The starting design is a 77-residue minibinder that lays two helices against a mostly helical patch of its target, 2-oxo-4-hydroxy-4-carboxy-5-ureidoimidazoline decarboxylase from Alphaproteobacteria.

Target sequence: MMRKINQIEKSKFITIFNNIFENSSWIAEELYYLKPFENFDDLKSKMLSVFENTNYENQLKVIKNHPDLANKTKISNLSKESLNEQKKSQLDQCTDEEYKEFHHLNDKYKEKFGFPFILAVSGKSKIEILDIFRSRYLSDLNDELNQAKKQVLKIAELRLNEIKENY

Starting binder: MSPEELREELKAEVRERSRRISVSIFEEAMAAEIDRDDFRRAGDPEGAARAQRRVEVLKREKERAKAERDRALRALD

Structure prediction before any mutation:
């Protein structure tokens, strides 16, 4: 596996890793120039470090690229990765009342913090997700920004693990 | 109704009550934050501090409500 990844030309490499971080192909491009990778854990560590070590403006841009959870009118427009993740938590199967709750929370959260709510939803029910959402709304801005970064990294790690299993 | 069906019904009632409490606390906290911001824009730091203390009380109420939900669910296991 690593021999193939280390030999893949730039455009194909970027295509494979483009949506590890939402619509952030520049991270995949920087990762390409960190070749060769010793193993997949080395690739993961380097990719997460690109996000961790970049400036605040770039980190915020990545955060702002994330889609809202359970956005009824836009759920079909999600990237493949985002759609699969939300389907696993049944966010494409909310009741009308649940969609109203998510819509209200998404709007108020973005109004308060200036970026979308980010949560790695794997293994969580809709009820758990809504409870976490309400609790995080009450966080201070700096604490919530740090949490958003942690969730971006968690989502990226989960997506990289899926690439490993499929490759 | 079987004992397991009754247990799940009771758990669902606990979860729904907890959800309503959580929503109420969230709405009150949001209103308190709006008041705090209004006081700040008006140059009233004492009013802003009172509103911020309201936010902190509501945060503690949220944690207590979560603990009560968790205890009620455990009692039904």

On the binder's first helix, F26 nestles among the target's H104, L105, R134 and Y137. Binder S22 and V23 lean on target R134, and binder M30 on target K108 and Y137. Around them, binder R19, E27 and E33 make polar contacts with target E101, H104 and K112, respectively. From the second helix, K59 forms a salt bridge with target D140, while K62 and R69 pair with target D131. All structures and effects described here are computed, not measured.

Problem: Will the target be bound less tightly after K62M?

Solution: No, more tightly, by prediction. Binder K62 pairs with target D131 and touches L138. Methionine gives up the salt bridge but lies against both R134 and L138, suggesting that a nonpolar side chain suits the leucine and the arginine's hydrocarbon stem. This becomes the current lead, on which the next step builds.

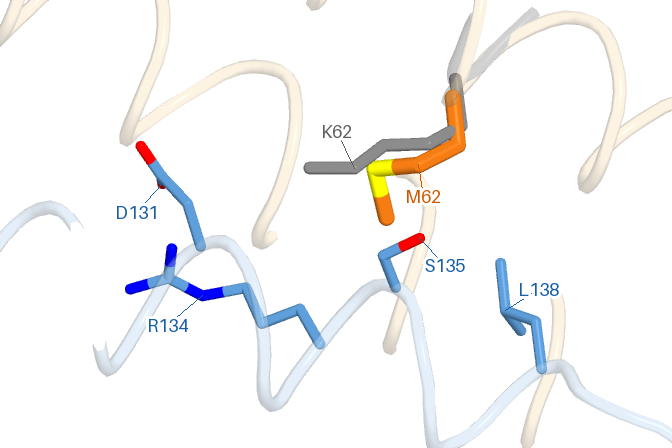
K62M, with the old side chain in gray, the new one in orange, and target D131, R134, S135 and L138 in blue. Throughout, dashed lines are the polar contacts of just the one model drawn; the text follows the consensus of the predictions, so the two can differ.

Problem: Weaker or stronger: the binder with M62F?

Solution: Neither, as modelled. The ring meets target R134 and S135, leaving target L138 to binder F26 and A29. Meanwhile, binder V23 loses target R134, and binder E33 its hydrogen bond to target Y137. Gains and losses may cancel, and M62 stays.

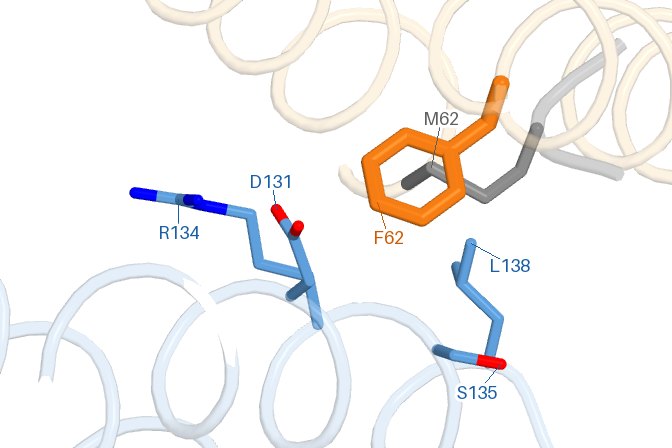
M62F beside target D131, R134, S135 and L138.

Problem: For the R69M variant, in which direction, if any, does binding change?

Solution: Predicted binding shows no clear change. Methionine only grazes target D131, where arginine forms a salt bridge, so that bridge appears dispensable. The current lead keeps R69.

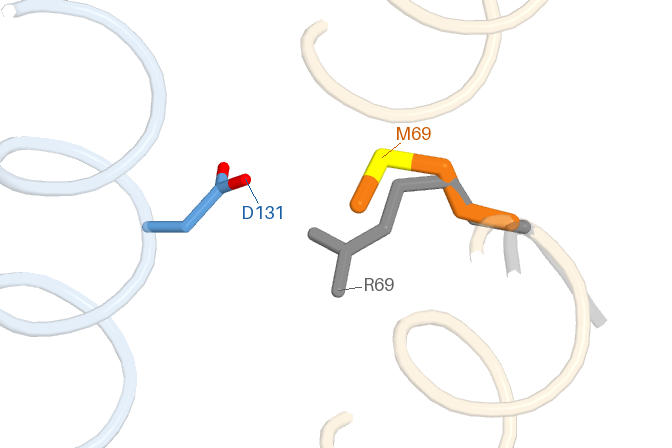
R69M beside target D131.

Problem: Is the interaction likely to be reinforced by S22G?

Solution: No, it is predicted to stay about as it is. In the current lead, binder S22 hydrogen-bonds to target R134. Glycine hardly reaches that residue, while binder M30 gains contact with target H104. The bond may be worth little, or its loss may be offset. S22 stays.

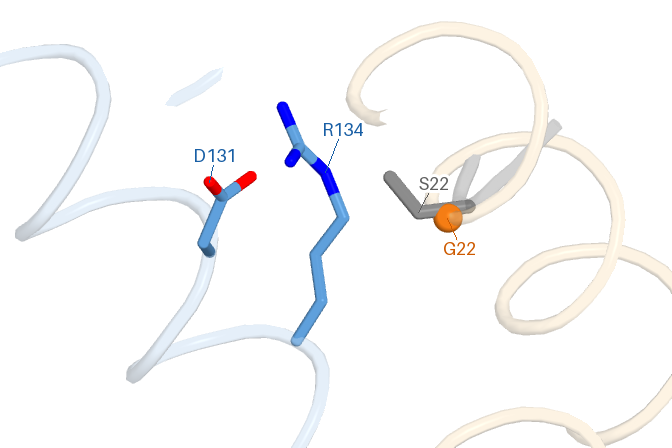
S22G with target D131 and R134.

Problem: Does the M30Q variant hold on to the target more tightly?

Solution: Seemingly not; its modelled grip loosens. Glutamine keeps contact with target Y137 and adds a hydrogen bond to H104, but loses methionine's packing against K108. A polar amide is probably a poorer partner for the tyrosine ring and lysine stem. The swap is dropped.

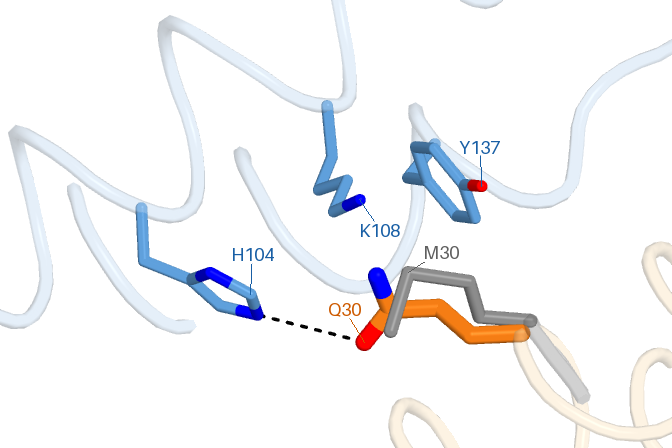
M30Q among target H104, K108 and Y137.

Problem: Will the target be bound less tightly after V23Q?

Solution: Yes, less tightly, by prediction. Valine rests against target R134, whereas glutamine hydrogen-bonds to it. With water competing for both partners, that bond may not repay the lost nonpolar contact. V23 stays.

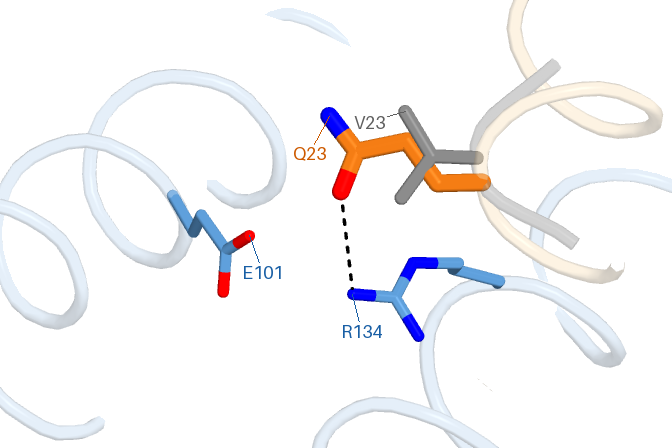
V23Q with target E101 and R134.

Problem: Weaker or stronger: the binder with V23K?

Solution: Weaker, as computed. Lysine lies against target R134 just as valine does, but brings a flexible, positive side chain next to a positive arginine. Together with the previous step, this suggests a preference for something compact and nonpolar. V23 is kept.

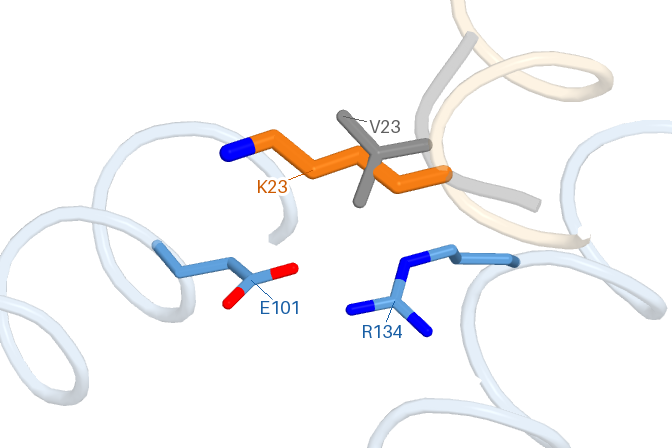
V23K with target E101 and R134.

Problem: For the F26G variant, which way, if at all, does binding move?

Solution: Downward: predicted binding deteriorates sharply. In the current lead, the ring sits against target L105, R134 and Y137. The variant cannot be placed reliably, so its contacts are unknown, but removing the side chain presumably empties the centre of the interface. The swap is discarded.

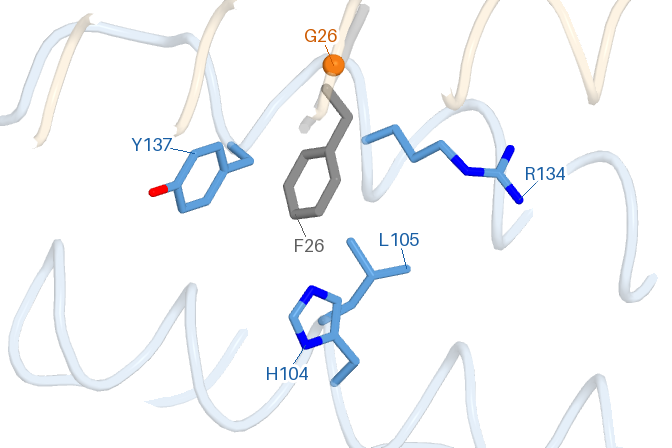
F26G laid onto the earlier design's pose, with target H104, L105, R134 and Y137.

Problem: Is the interaction likely to be reinforced by F26Y?

Solution: Yes, it is predicted to be reinforced. Tyrosine preserves the ring's contacts with target L105, R134 and Y137, and adds packing and a hydrogen bond to H104. Binder M30 also reaches target H104, while binder R19 loses its salt bridge to target E101. The hydroxyl plausibly helps because its bond comes without sacrificing packing. Y26 enters the current lead.

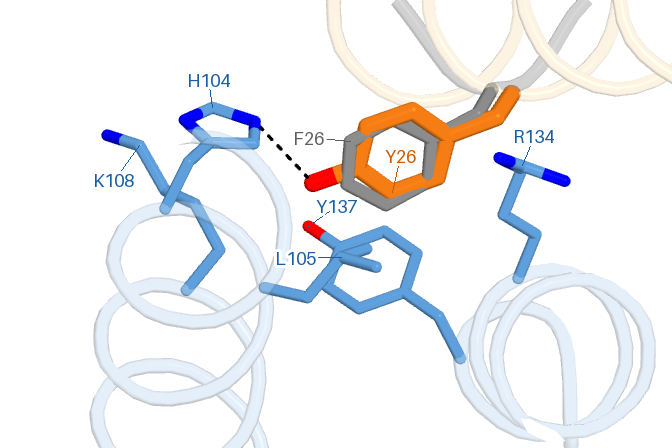
F26Y among target H104, L105, K108, R134 and Y137.

Problem: Does the E27N variant hold on to the target more tightly?

Solution: Seemingly not; its computed grip loosens. Binder E27 has no lasting target contact in the current lead, nor does asparagine, and binder K59 even gains packing against target L138. The contacts do not explain this result, though asparagine is generally a poorer helix former. E27 stays.

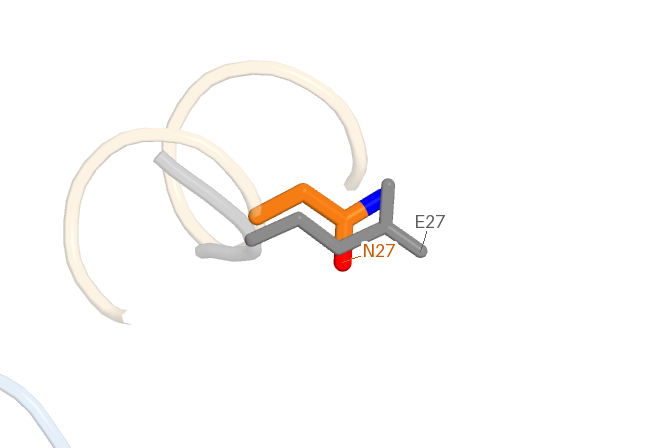
E27N on the binder.

Problem: Will the target be bound less tightly after E33V+K59M+R69N?

Solution: Yes, far less tightly, by prediction. Binder E33 packs against target K112 and Y137, forming a salt bridge with the former and a hydrogen bond with the latter. Binder K59 skims target L138, S139 and D140, and binder R69 pairs with target D131. The variant has no dependable pose. Valine cannot make glutamate's polar bonds, but the blame cannot be assigned to any one swap. None is kept.

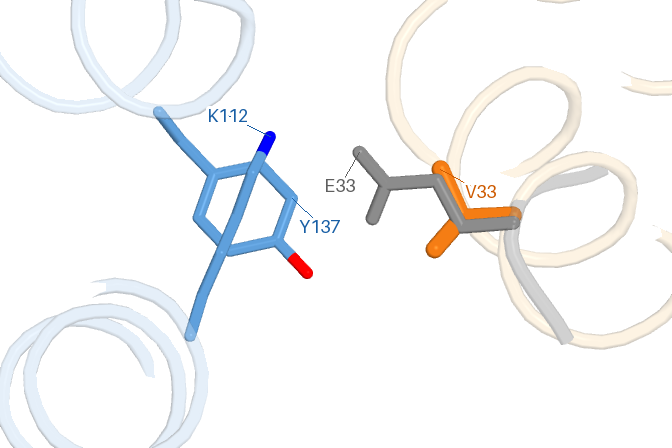
E33V laid onto the earlier design's pose, with target K112 and Y137.

Problem: Weaker or stronger: the binder with K59E?

Solution: Much weaker, as modelled. Lysine only brushes target L138 and loop residues S139 and D140, while glutamate packs against L138 and forms a salt bridge with K112. Yet binder Y26 loses its hold on target H104, and binder S22 its hydrogen bond to target R134. The reversed charge, drawn toward K112 and perhaps repelled by D140, may pull the binder out of position. K59 stays.

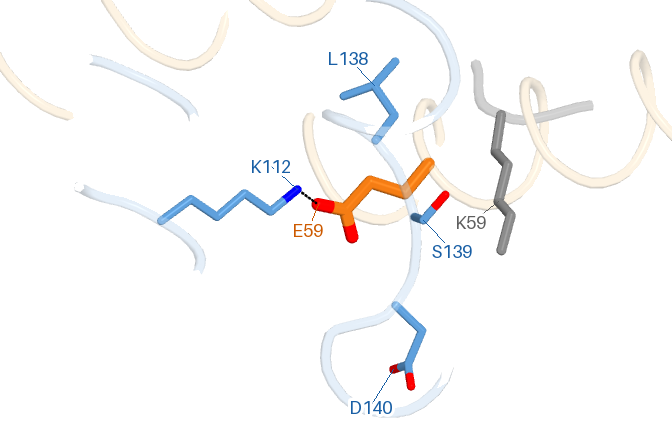
K59E with target K112, L138, S139 and D140.

Problem: For the M30V variant, what is the direction of any change in binding?

Solution: Upward: predicted binding improves. Methionine lies against target H104 and K108, whereas valine meets K108 and Y137. A short nonpolar side chain seems to fit between the lysine stem and tyrosine ring better than flexible methionine or polar glutamine. V30 joins the current lead.

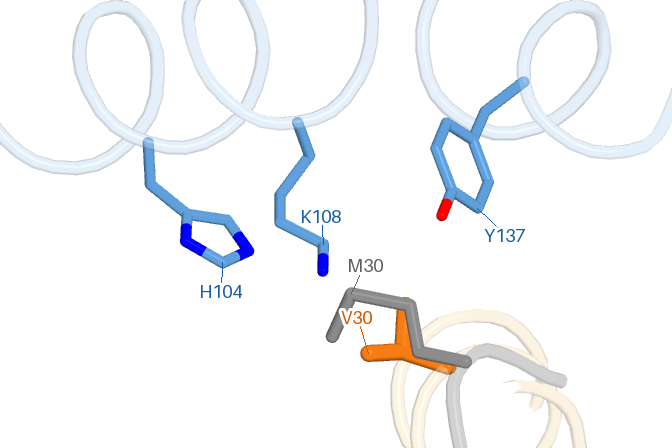
M30V among target H104, K108 and Y137.

Problem: Is the interaction likely to be reinforced by V23S+E33M+M62L?

Solution: No, it is expected to be severely undermined. In the current lead, binder V23 touches target R134, binder E33 bonds to target K112 and Y137, and binder M62 covers target R134, S135 and L138. No trustworthy arrangement emerges for the variant. E33 is again replaced in a large setback, which is suggestive but does not isolate its role. All three swaps are dropped.

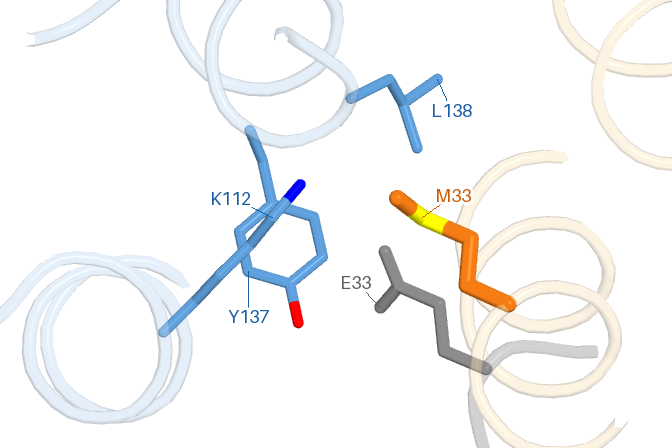
E33M with target K112, Y137 and L138.

Problem: Does the S18R variant hold on to the target more tightly?

Solution: Seemingly not; its predicted grip stays similar. Serine makes no persistent contact, and arginine only just reaches target D131 and S135, apparently too lightly to matter. The current lead is unchanged.

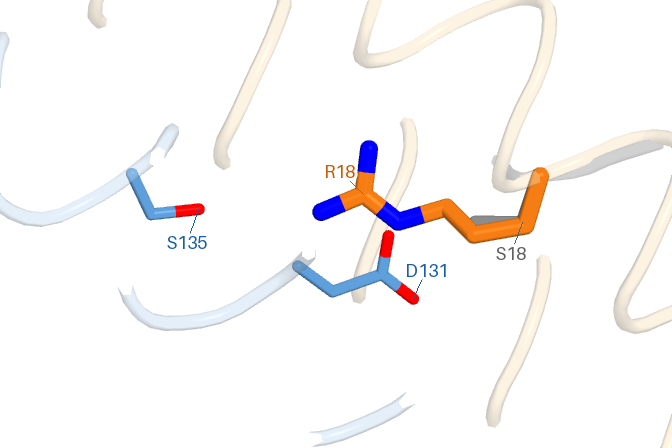
S18R with target D131 and S135.

Problem: Will the target be bound less tightly after M62I?

Solution: Yes, far less tightly, as computed. Isoleucine keeps methionine's contacts with target R134 and S135 but misses L138. Binder E63 gains a hydrogen bond to target S135, while binder S22 loses its bond to target R134 and binder V30 parts from target K108. Phenylalanine also misses L138 at no clear cost, so the trouble may be isoleucine's branching next to the backbone, which could shift the binder. M62 stays.

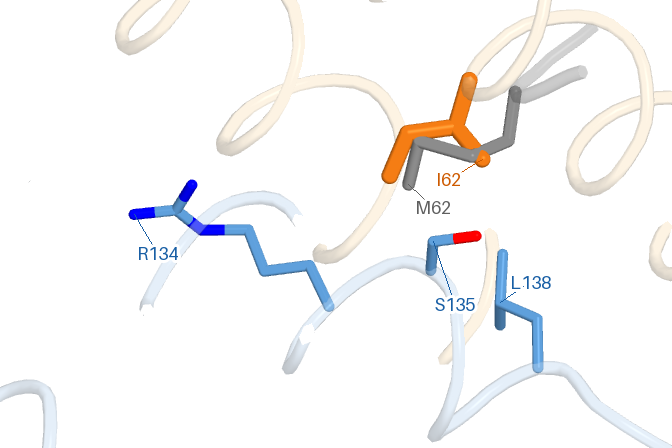
M62I beside target R134, S135 and L138.

Problem: Weaker or stronger: the binder with S18R+A51Q+R69H?

Solution: Stronger, by prediction. Binder R18 now packs against target D131 and takes over the salt bridge from binder R69. Neither H69 nor either residue at binder position 51 keeps contact with the target. A close approach of like charges, binder R19 and target R134, also disappears. Since S18R alone changes little, replacing R69 may free D131 for R18, although a contribution from A51Q cannot be excluded. All three swaps are carried forward.

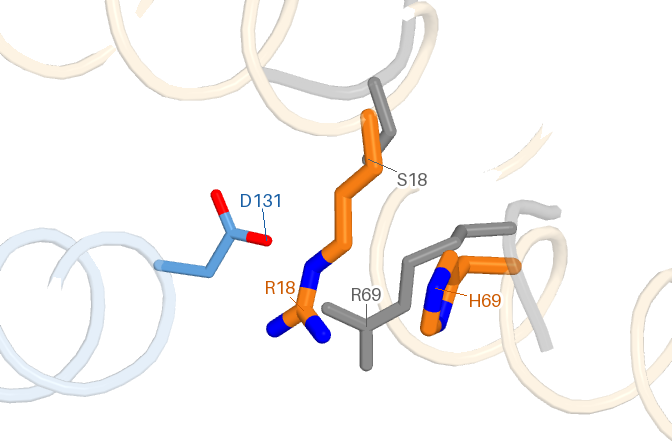
S18R+R69H with target D131.

Problem: For the Y26N variant, in which direction, if any, does binding change?

Solution: Downward: modelled binding deteriorates greatly. Asparagine touches target R134 and hydrogen-bonds to its backbone, but loses tyrosine's contacts with H104, L105 and Y137. Binder S22, A29 and V30 also lose contacts with target D131, L138 and K108, respectively. As with glycine, the missing ring is the likely cause. Y26 stays.

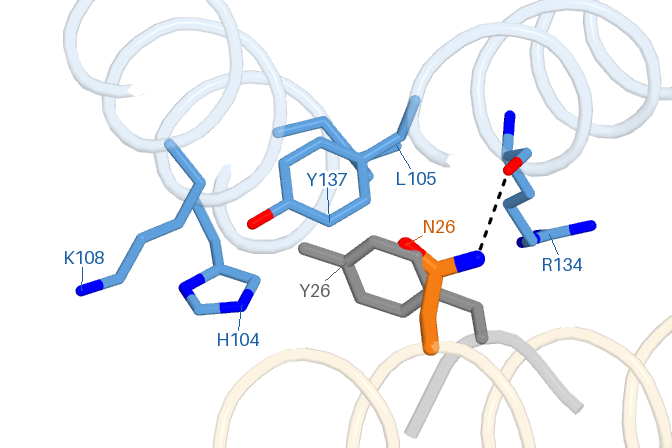
Y26N among target H104, L105, K108, R134 and Y137.

The best design overall carries S18R+F26Y+M30V+A51Q+K62M+R69H. It has a confidently modelled interface and is predicted to bind far better than the starting design.

Final binder: MSPEELREELKAEVRERRRRISVSIYEEAVAAEIDRDDFRRAGDPEGAARQQRRVEVLKREMERAKAEHDRALRALD

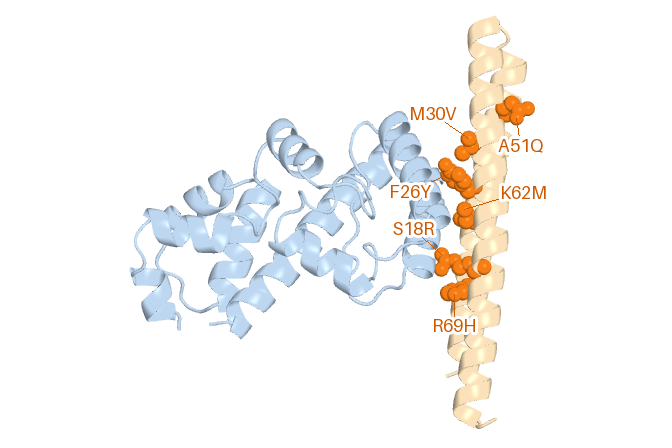
The whole final complex, with the target in pale blue, the binder in pale orange, and side chains that differ from the start as orange spheres.

Against this target, the predictions favor an aromatic ring at binder position 26, best of all a tyrosine that lies among target L105, R134 and Y137 while bonding to H104. They favor compact, nonpolar valines on either side, at 23 against target R134 and at 30 against target K108 and Y137. At binder position 62, methionine suits target R134, S135 and L138, and phenylalanine does about as well.

At the edges, the favored design offers target D131 an arginine from position 18, in the company of Q51 and H69. It retains binder E33 for target K112 and Y137, though the evidence there comes only from combined swaps. Binder S22 and R69 appear replaceable.

The predictions argue against small side chains at binder position 26, glutamine at 23 or 30, lysine at 23, asparagine at 27, glutamate at 59 and isoleucine at 62. A new hydrogen bond or salt bridge tends to be favored only when the central packing survives.